Biochemist: The target is the tRNA threonylcarbamoyladenosine biosynthesis protein TsaE from Robiginitomaculaceae: MHMQMNRRIDNEADMLAFGVSLARLFRAGDTVALTGDLGAGKTTLARGIIRELCGNIEVPSPTYTLIQTYDGPEFEIWHCDLYRLERPEEVHELGLIDVIDEALCLIEWPDRAGSLLPETALTLNIAFEDEGRLVKLTGDERWELRLENV

The starting minibinder is: RPPYVEVEIHALFDENGDVDVYFVKVYGIDRDGKVRARAVAYMSGNQPPSESAIQIREHIRQGLALVRAQLERAAQ

Co-folded model of the target and the binder:
Amino acid sequence: MHMQMNRRIDNEADMLAFGVSLARLFRAGDTVALTGDLGAGKTTLARGIIRELCGNIEVPSPTYTLIQTYDGPEFEIWHCDLYRLERPEEVHELGLIDVIDEALCLIEWPDRAGSLLPETALTLNIAFEDEGRLVKLTGDERWELRLENV
Amino acid sequence: RPPYVEVEIHALFDENGDVDVYFVKVYGIDRDGKVRARAVAYMSGNQPPSESAIQIREHIRQGLALVRAQLERAAQ
């Protein structure tokens, strides 16, 4: 059983706002897998989430940095970009697996981790559609209840 | 005591004994010894050591800026 939901996003500001609305539903131990091609908006969406939880702070692209963490009011937030990771076993060097049950983890290019990410992750696929984006959310039945009002 | 920054550099070797990859890890540590932020960068070791040193320095600089900002926020 799985949940699937689609959202049309017209521009960068709307992508940030969508992240803000999602952030209010996240909890410690959640994993959010962000998929989509380069430039699709993964970092923009993550920035919206992080700013809602942590305030108006700089959230730089993690293109060179695989992991950047932020101290949220209730839990730590790990923003990870695995694009440059060459082998899945290198994920253990990042410390991500050790915190997966305690932090909110926002992971770009999640396939680079192979099967090491939890099966309970919420997946957000961002695809180009005309001049905007289509965000497809998929997850298990626990996510259906949490996302029913998004 | 004041907050501080800790830096770790992990070099992973290939089967020939050459450095394959570096992980450059920067930790921001608060007054209580708690890690408040971290930045972890990944870089290839497949280049001359002088080029690796330049890249390591740049990753440390970027990590310092990020963790310092988080330590300052936590102190407010």
């Amino acid at each position: 059983m799985h949940m699937q939901m689609n959202r049309r996003i017209d521009n960068e500001a709307d992508m940030l706002a969508f992240g803000v609305s999602l952030a209010r539903l996240f909890r410690a131990g959640d994993t959010v897998a962000l998929t989509g091609d380069l430039g699709a908006g993964k970092t923009t969406l993550a920035r919206g989430i992080i700013r809602e939880l942590c305030g108006n702070i700089e959230v730089p692209s993690p293109t060179y940095t695989l992991i950047q963490t932020y101290d949220g009011p209730e839990f730590e937030i790990w923003h990870c970009d695995l694009y440059r990771l060459e082998r899945p076993e290198e994920v253990h060097e990042l410390g991500l697996i050790d915190v997966i049950d305690e932090a909110l983890c926002l992971i770009e290019w999640p396939d680079r981790a192979g099967s090491l990410l939890p099966e309970t992750a919420l997946t957000l696929n961002i695809a180009f559609e005309d001049e905007g984006r289509l965000v497809k959310l998929t997850g298990d039945e626990r996510w259906e209840l949490r996302l029913e009002n998004v | 005591r004041p907050p501080y920054v800790e830096v770790e550099i992990h070099a992973l070797f290939d089967e020939n004994g050459d450095v394959d990859v570096y992980f450059v890890k920067v930790y921001g540590i608060d007054r209580d010894g708690k890690v408040r932020a971290r930045a972890v960068a990944y870089m290839s070791g497949n280049q001359p050591p002088s080029e690796s040193a330049i890249q390591i320095r740049e990753h440390i600089r970027q990590g310092l800026a990020l963790v310092r900002a988080q330590l300052e926020r936590a102190a407010q």

Structural biologist: Every structure and binding outcome here is computed rather than measured.

Biochemist: Is binding preserved with leucine in place of the binder's Ala37, a third-strand residue that grazes target Thr69?

Structural biologist: No, it's predicted to be reduced. Leucine only brushes target Thr69 and Tyr70, so it adds bulk with little packing, though the contacts don't explain the loss.

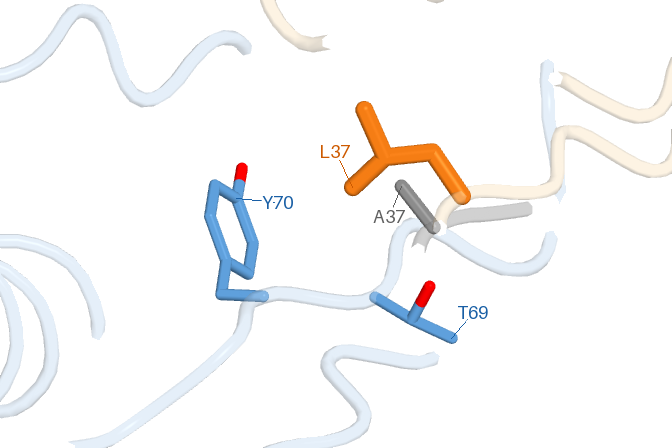
Leucine (new side chain, orange) in place of Ala37 (old, gray), with target Thr69 and Tyr70 in blue. Only one of the repeated predictions is pictured each time, with dashes for its possible hydrogen bonds; the text follows the consensus of the predictions, so the two can differ.

Biochemist: On the same strand, Val40 pairs with the backbone of target Leu66 and Ile67 and rests against Ile67. How does a mutant with isoleucine in its place compare?

Structural biologist: It's predicted to bind more tightly and becomes the current lead. Isoleucine keeps those contacts and also reaches target Leu94. The extra methyl group probably buries more hydrophobic surface, although binder Tyr42 loses a hydrogen bond to target Glu86.

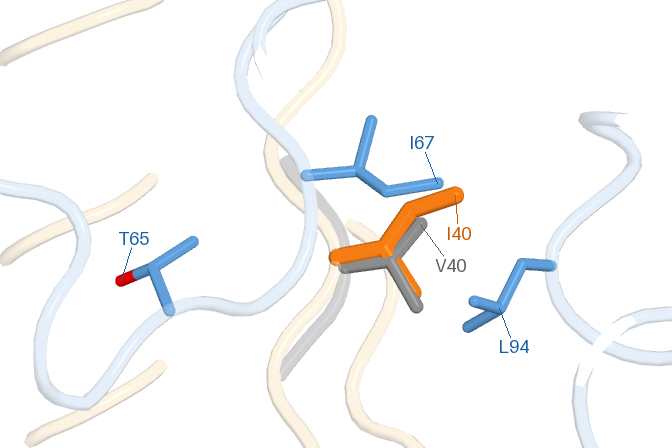
Isoleucine in place of Val40, with target Thr65, Ile67 and Leu94.

Biochemist: Nearby, binder Arg38 pairs with target Thr69 through its backbone, lies against Thr69 and Trp78, and forms a salt bridge with Glu76. Would glutamate in its place enhance or reduce affinity?

Structural biologist: It's expected to reduce it sharply. No reliable binding pose emerges, plausibly because attraction to target Glu76 turns into repulsion.

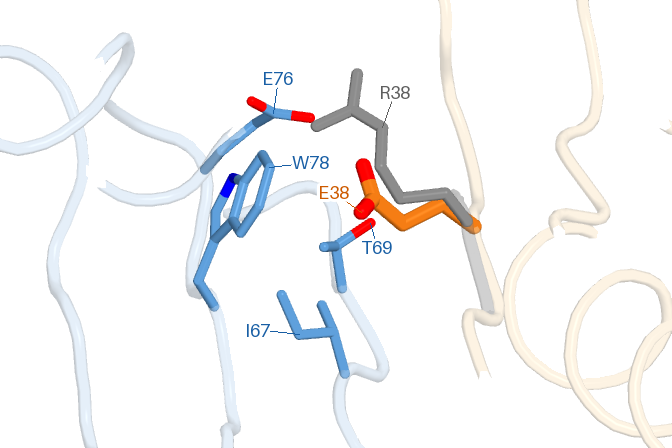
Glutamate in place of Arg38, laid onto the earlier design's pose, with target Ile67, Thr69, Glu76 and Trp78.

Biochemist: Does binding survive glutamine in place of binder Ile40, which touches target Ile67 and Leu94?

Structural biologist: Predicted binding falls steeply, and the binder can't be placed with confidence. A polar amide probably suits that hydrophobic patch poorly.

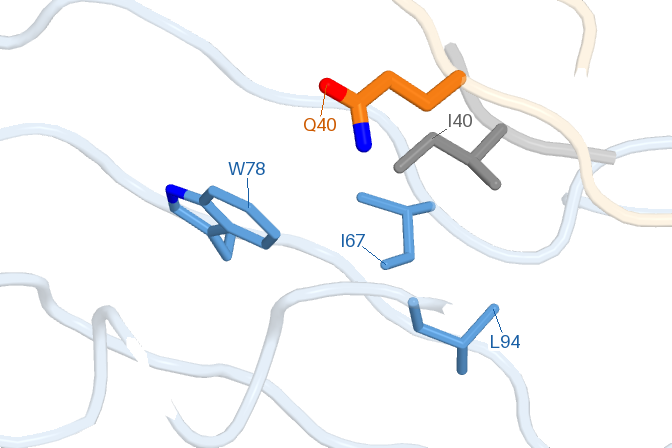
Glutamine in place of Ile40, with target Ile67, Trp78 and Leu94.

Biochemist: How does tryptophan in place of Ile40 fare against that same patch?

Structural biologist: It's modelled to bind about as well, so isoleucine stays. The ring adds contact with target Trp78, and binder Met43 and Gln55 reach target Tyr64, but polar links from binder His10 to target Glu93 and binder Asp20 to target Arg87 disappear. There seems to be room for a large hydrophobe, with gains and losses cancelling.

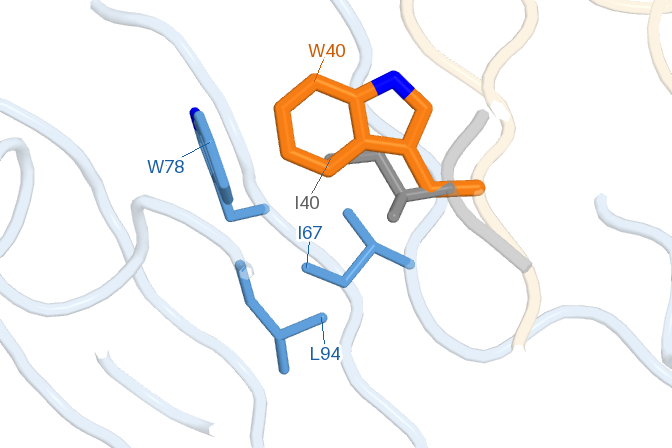
Tryptophan in place of Ile40, with target Ile67, Trp78 and Leu94.

Biochemist: Asp20, on the binder's second strand, forms a salt bridge with target Arg87 but sits near the like-charged Glu90. Should tyrosine in its place raise or lower affinity?

Structural biologist: It's expected to do neither, and aspartate stays. Tyrosine leans on both target residues and hydrogen-bonds to Glu90, apparently an even trade for the salt bridge.

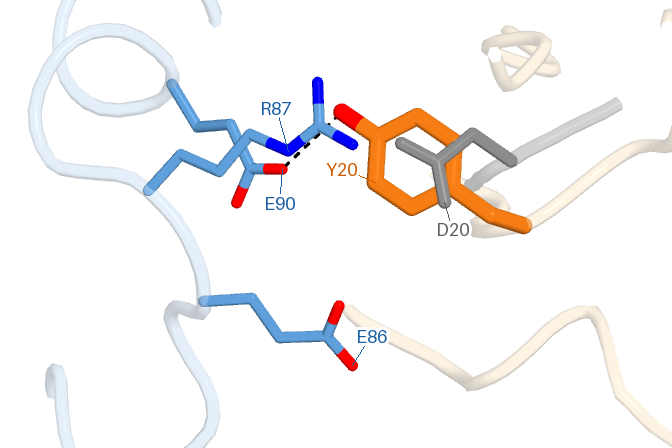
Tyrosine in place of Asp20, with target Glu86, Arg87 and Glu90.

Biochemist: Is binding preserved with histidine in place of binder Arg38, the partner of target Thr69, Glu76 and Trp78?

Structural biologist: No, it's predicted to weaken. Histidine holds on to Thr69 and Trp78, but is probably too short and too weakly charged to bridge to Glu76. A salt bridge from binder Lys34 to target Asp71 also goes.

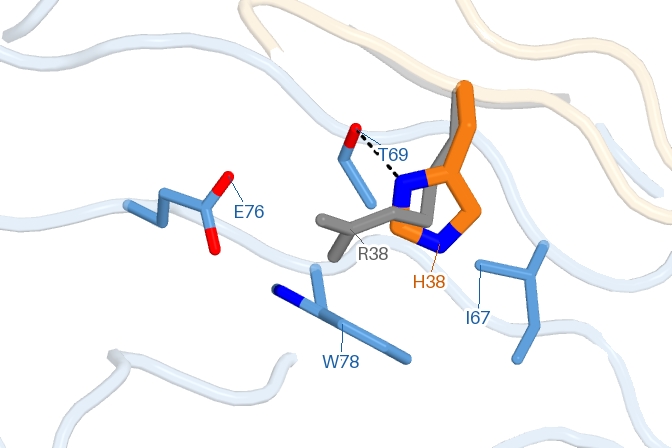
Histidine in place of Arg38, with target Ile67, Thr69, Glu76 and Trp78.

Biochemist: How does phenylalanine in place of Arg38 compare, among those same neighbours?

Structural biologist: It's predicted to bind far more weakly, with no trustworthy pose. An aromatic ring beside target Trp78 apparently can't stand in for a long, positive side chain.

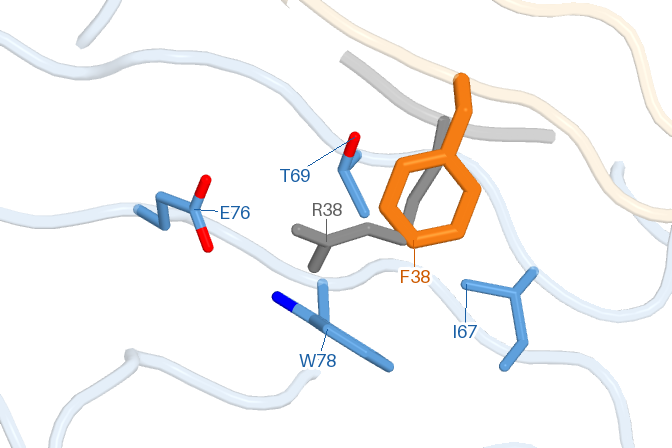
Phenylalanine in place of Arg38, with target Ile67, Thr69, Glu76 and Trp78.

Biochemist: Tyr42, on the binder's third strand, touches target Leu66, Arg84, Leu85 and Glu86 and hydrogen-bonds to Glu90. Would arginine in its place enhance or reduce affinity?

Structural biologist: It's expected to enhance it, making this mutant the current lead. Arginine still meets target Leu66 and forms salt bridges with Glu86 and Glu90, which probably outweigh the nearby positive charge of target Arg87.

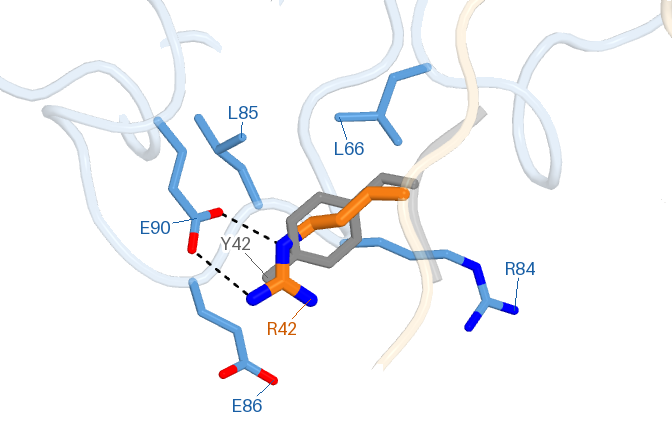
Arginine in place of Tyr42, with target Leu66, Arg84, Leu85, Glu86 and Glu90.

Biochemist: Does binding hold with asparagine in place of binder Arg38, which spans target Thr69, Glu76 and Trp78?

Structural biologist: No, the predicted loss is large. Backbone pairing with Thr69 survives, but the Glu76 and Trp78 contacts vanish, probably because asparagine is short and neutral.

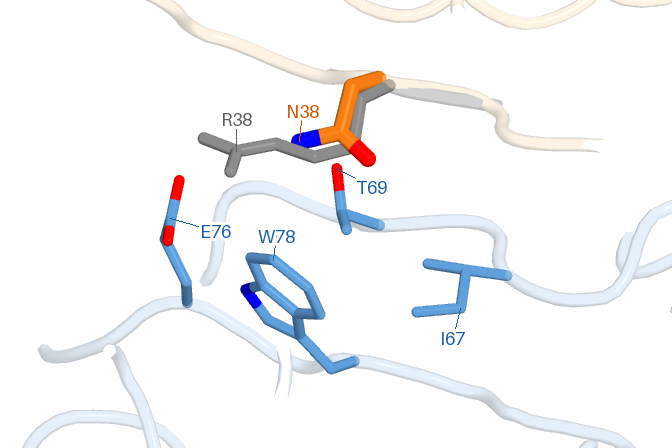
Asparagine in place of Arg38, with target Ile67, Thr69, Glu76 and Trp78.

Biochemist: At that same site, how does valine in place of Arg38 compare with the current lead?

Structural biologist: It's modelled to bind more weakly, so arginine stays. Only its backbone hydrogen bonds to target Thr69 remain, again suggesting a need for reach and charge. The contacts don't explain why valine costs less than asparagine.

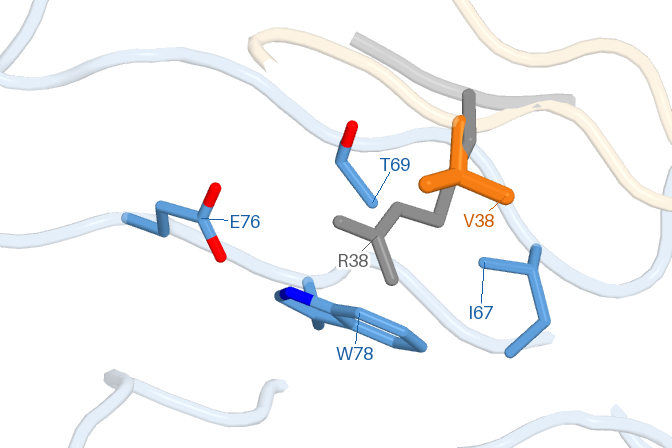
Valine in place of Arg38, with target Ile67, Thr69, Glu76 and Trp78.

Biochemist: Binder Arg42 bridges to target Glu86 and Glu90, while the binder's own Leu66, on its helix, touches target Gln68. Should asparagine in place of each raise or lower affinity?

Structural biologist: The pair is expected to do neither and isn't kept. Asn42 gives up the salt bridges but hydrogen-bonds to the backbone of target Arg84, and Asn66 still touches target Gln68. Those bridges may be replaceable, though either swap could mask the other.

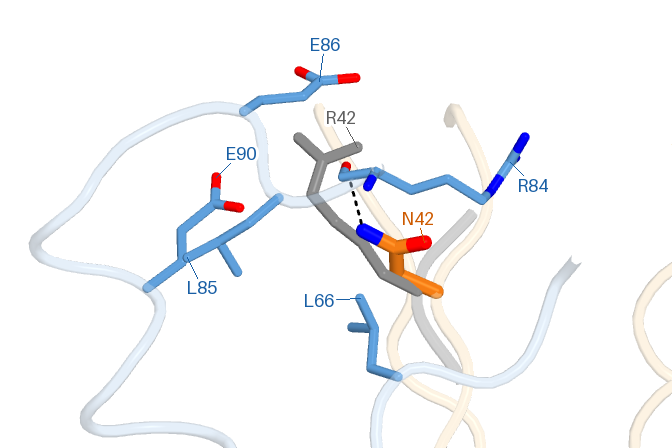
Asparagine in place of Arg42, with target Leu66, Arg84, Leu85, Glu86 and Glu90.

Biochemist: Met43, on the binder's third strand, has no lasting contact with the target. Is binding preserved with isoleucine in its place?

Structural biologist: Preserved and greatly improved, by the prediction, so this becomes the current lead. Isoleucine settles against target Tyr64, and other binder residues join it: Ala41 touches that tyrosine, Arg42 pairs with its backbone, and Gln55 hydrogen-bonds to it. Beta-branched residues favor strands, so isoleucine may steady this stretch and extend the pairing.

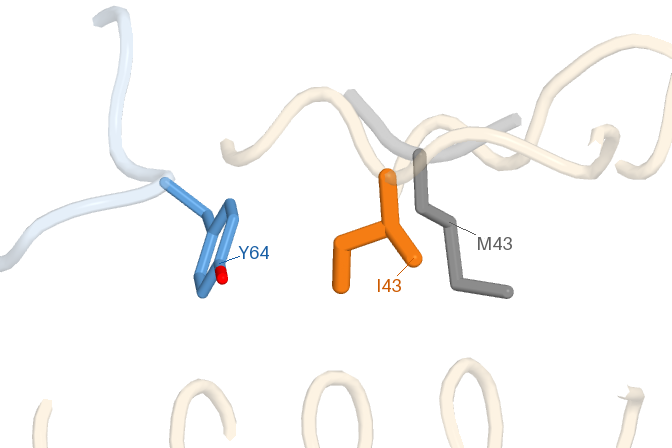
Isoleucine in place of Met43, with target Tyr64.

Biochemist: On the binder's helix, Leu66 now touches target Pro60, Gln68 and Tyr70, while Ala74 has no regular partner. How does a mutant with phenylalanine in place of Leu66 and leucine in place of Ala74 compare?

Structural biologist: It's predicted to bind more tightly, and both swaps enter the current lead. Phe66 adds target Thr69 to the old contacts, Leu74 grazes target Asp71, and binder Lys34 forms a salt bridge with Asp71. Fuller packing may help, but neither swap can be credited alone.

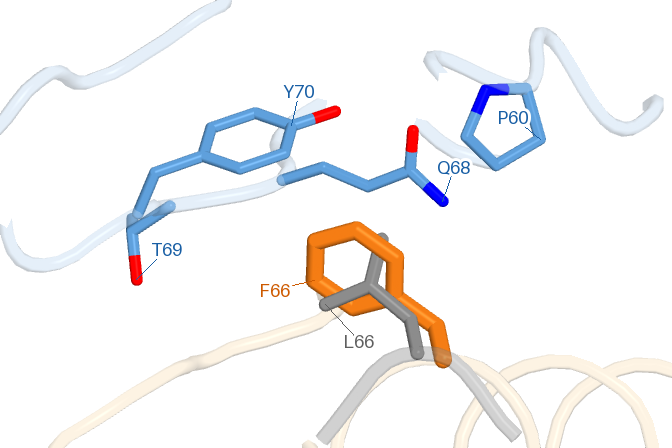
Phenylalanine in place of binder Leu66, with target Pro60, Gln68, Thr69 and Tyr70.

Biochemist: Also on that helix, Gln55 hydrogen-bonds to target Tyr64, and Arg73 touches target Cys54 and bonds to the backbone of Asp71. Would methionine in place of Gln55, with glutamate in place of Arg73, enhance or reduce affinity?

Structural biologist: They're expected to reduce it, and neither is kept. Met55 loses hold of the target, and Glu73 rests on target Ile57 instead. Binder Ala41, Arg42 and Ile43 all lose target Tyr64, although binder His59 now touches it. Disrupting that cluster is a likely cause, but the swaps can't be separated.

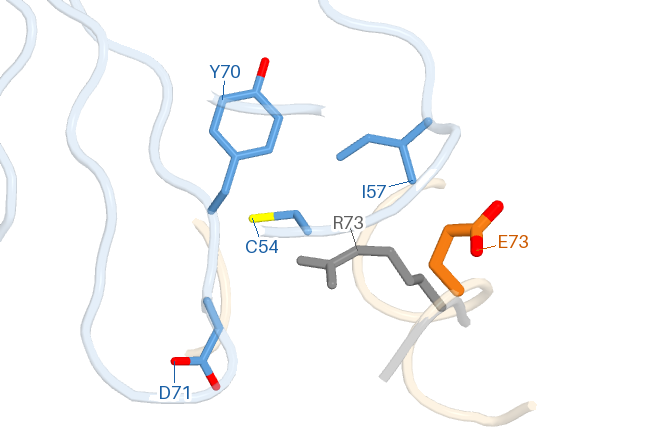
Glutamate in place of Arg73, with target Cys54, Ile57, Tyr70 and Asp71.

Biochemist: Is binding preserved with methionine in place of binder Phe66, which covers target Pro60, Gln68, Thr69 and Tyr70?

Structural biologist: Yes, predicted binding is essentially unchanged, and phenylalanine stays. Methionine keeps only Gln68 and Tyr70, suggesting that the ring's extra contacts are dispensable.

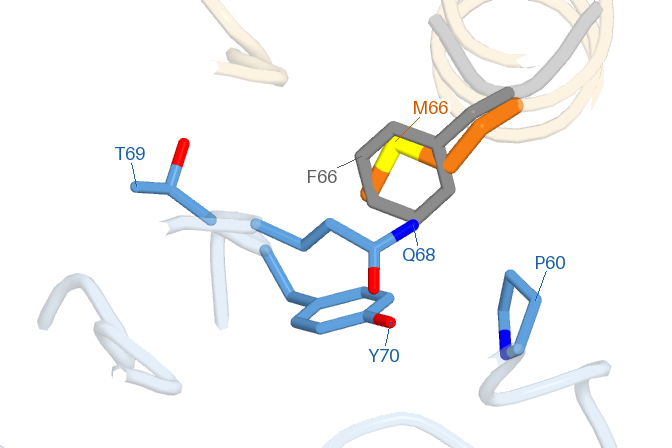
Methionine in place of Phe66, with target Pro60, Gln68, Thr69 and Tyr70.

Biochemist: Which design comes out best overall?

Structural biologist: The one carrying Ile40, Arg42, Ile43, Phe66 and Leu74. Its interface is confidently modelled, and it's predicted to bind far better than the start: RPPYVEVEIHALFDENGDVDVYFVKVYGIDRDGKVRARAIARISGNQPPSESAIQIREHIRQGLAFVRAQLERLAQ

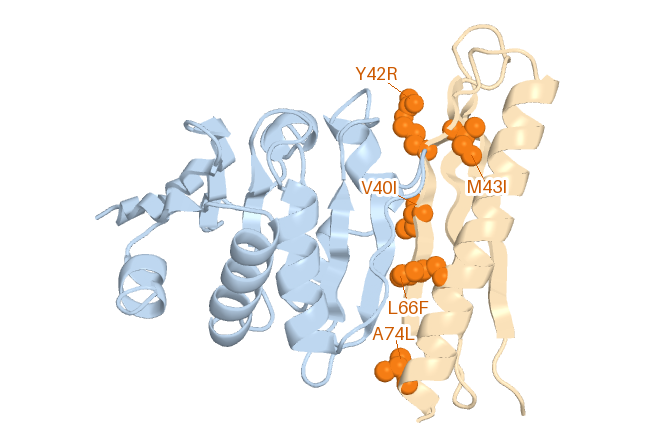
The final complex, with the target pale blue, the binder pale orange and side chains that differ from the start as orange spheres.

Biochemist: What does this target want from a binder?

Structural biologist: The predictions favor a binder strand paired with the target's backbone from Tyr64 to Thr69. Along it, they favor arginine at 38 for target Glu76 and Trp78, a hydrophobe larger than valine at 40 for target Ile67 and Leu94, and isoleucine at 43 against target Tyr64. At 42, arginine suits target Glu86 and Glu90 better than tyrosine does, though its charge may not be essential.

On the binder's helix, they favor phenylalanine or methionine at 66 alongside leucine at 74, with Gln55 and Arg73 retained. They argue against leucine at 37, a polar side chain like glutamine at 40, and above all giving up Arg38, where every replacement tried lowers predicted binding.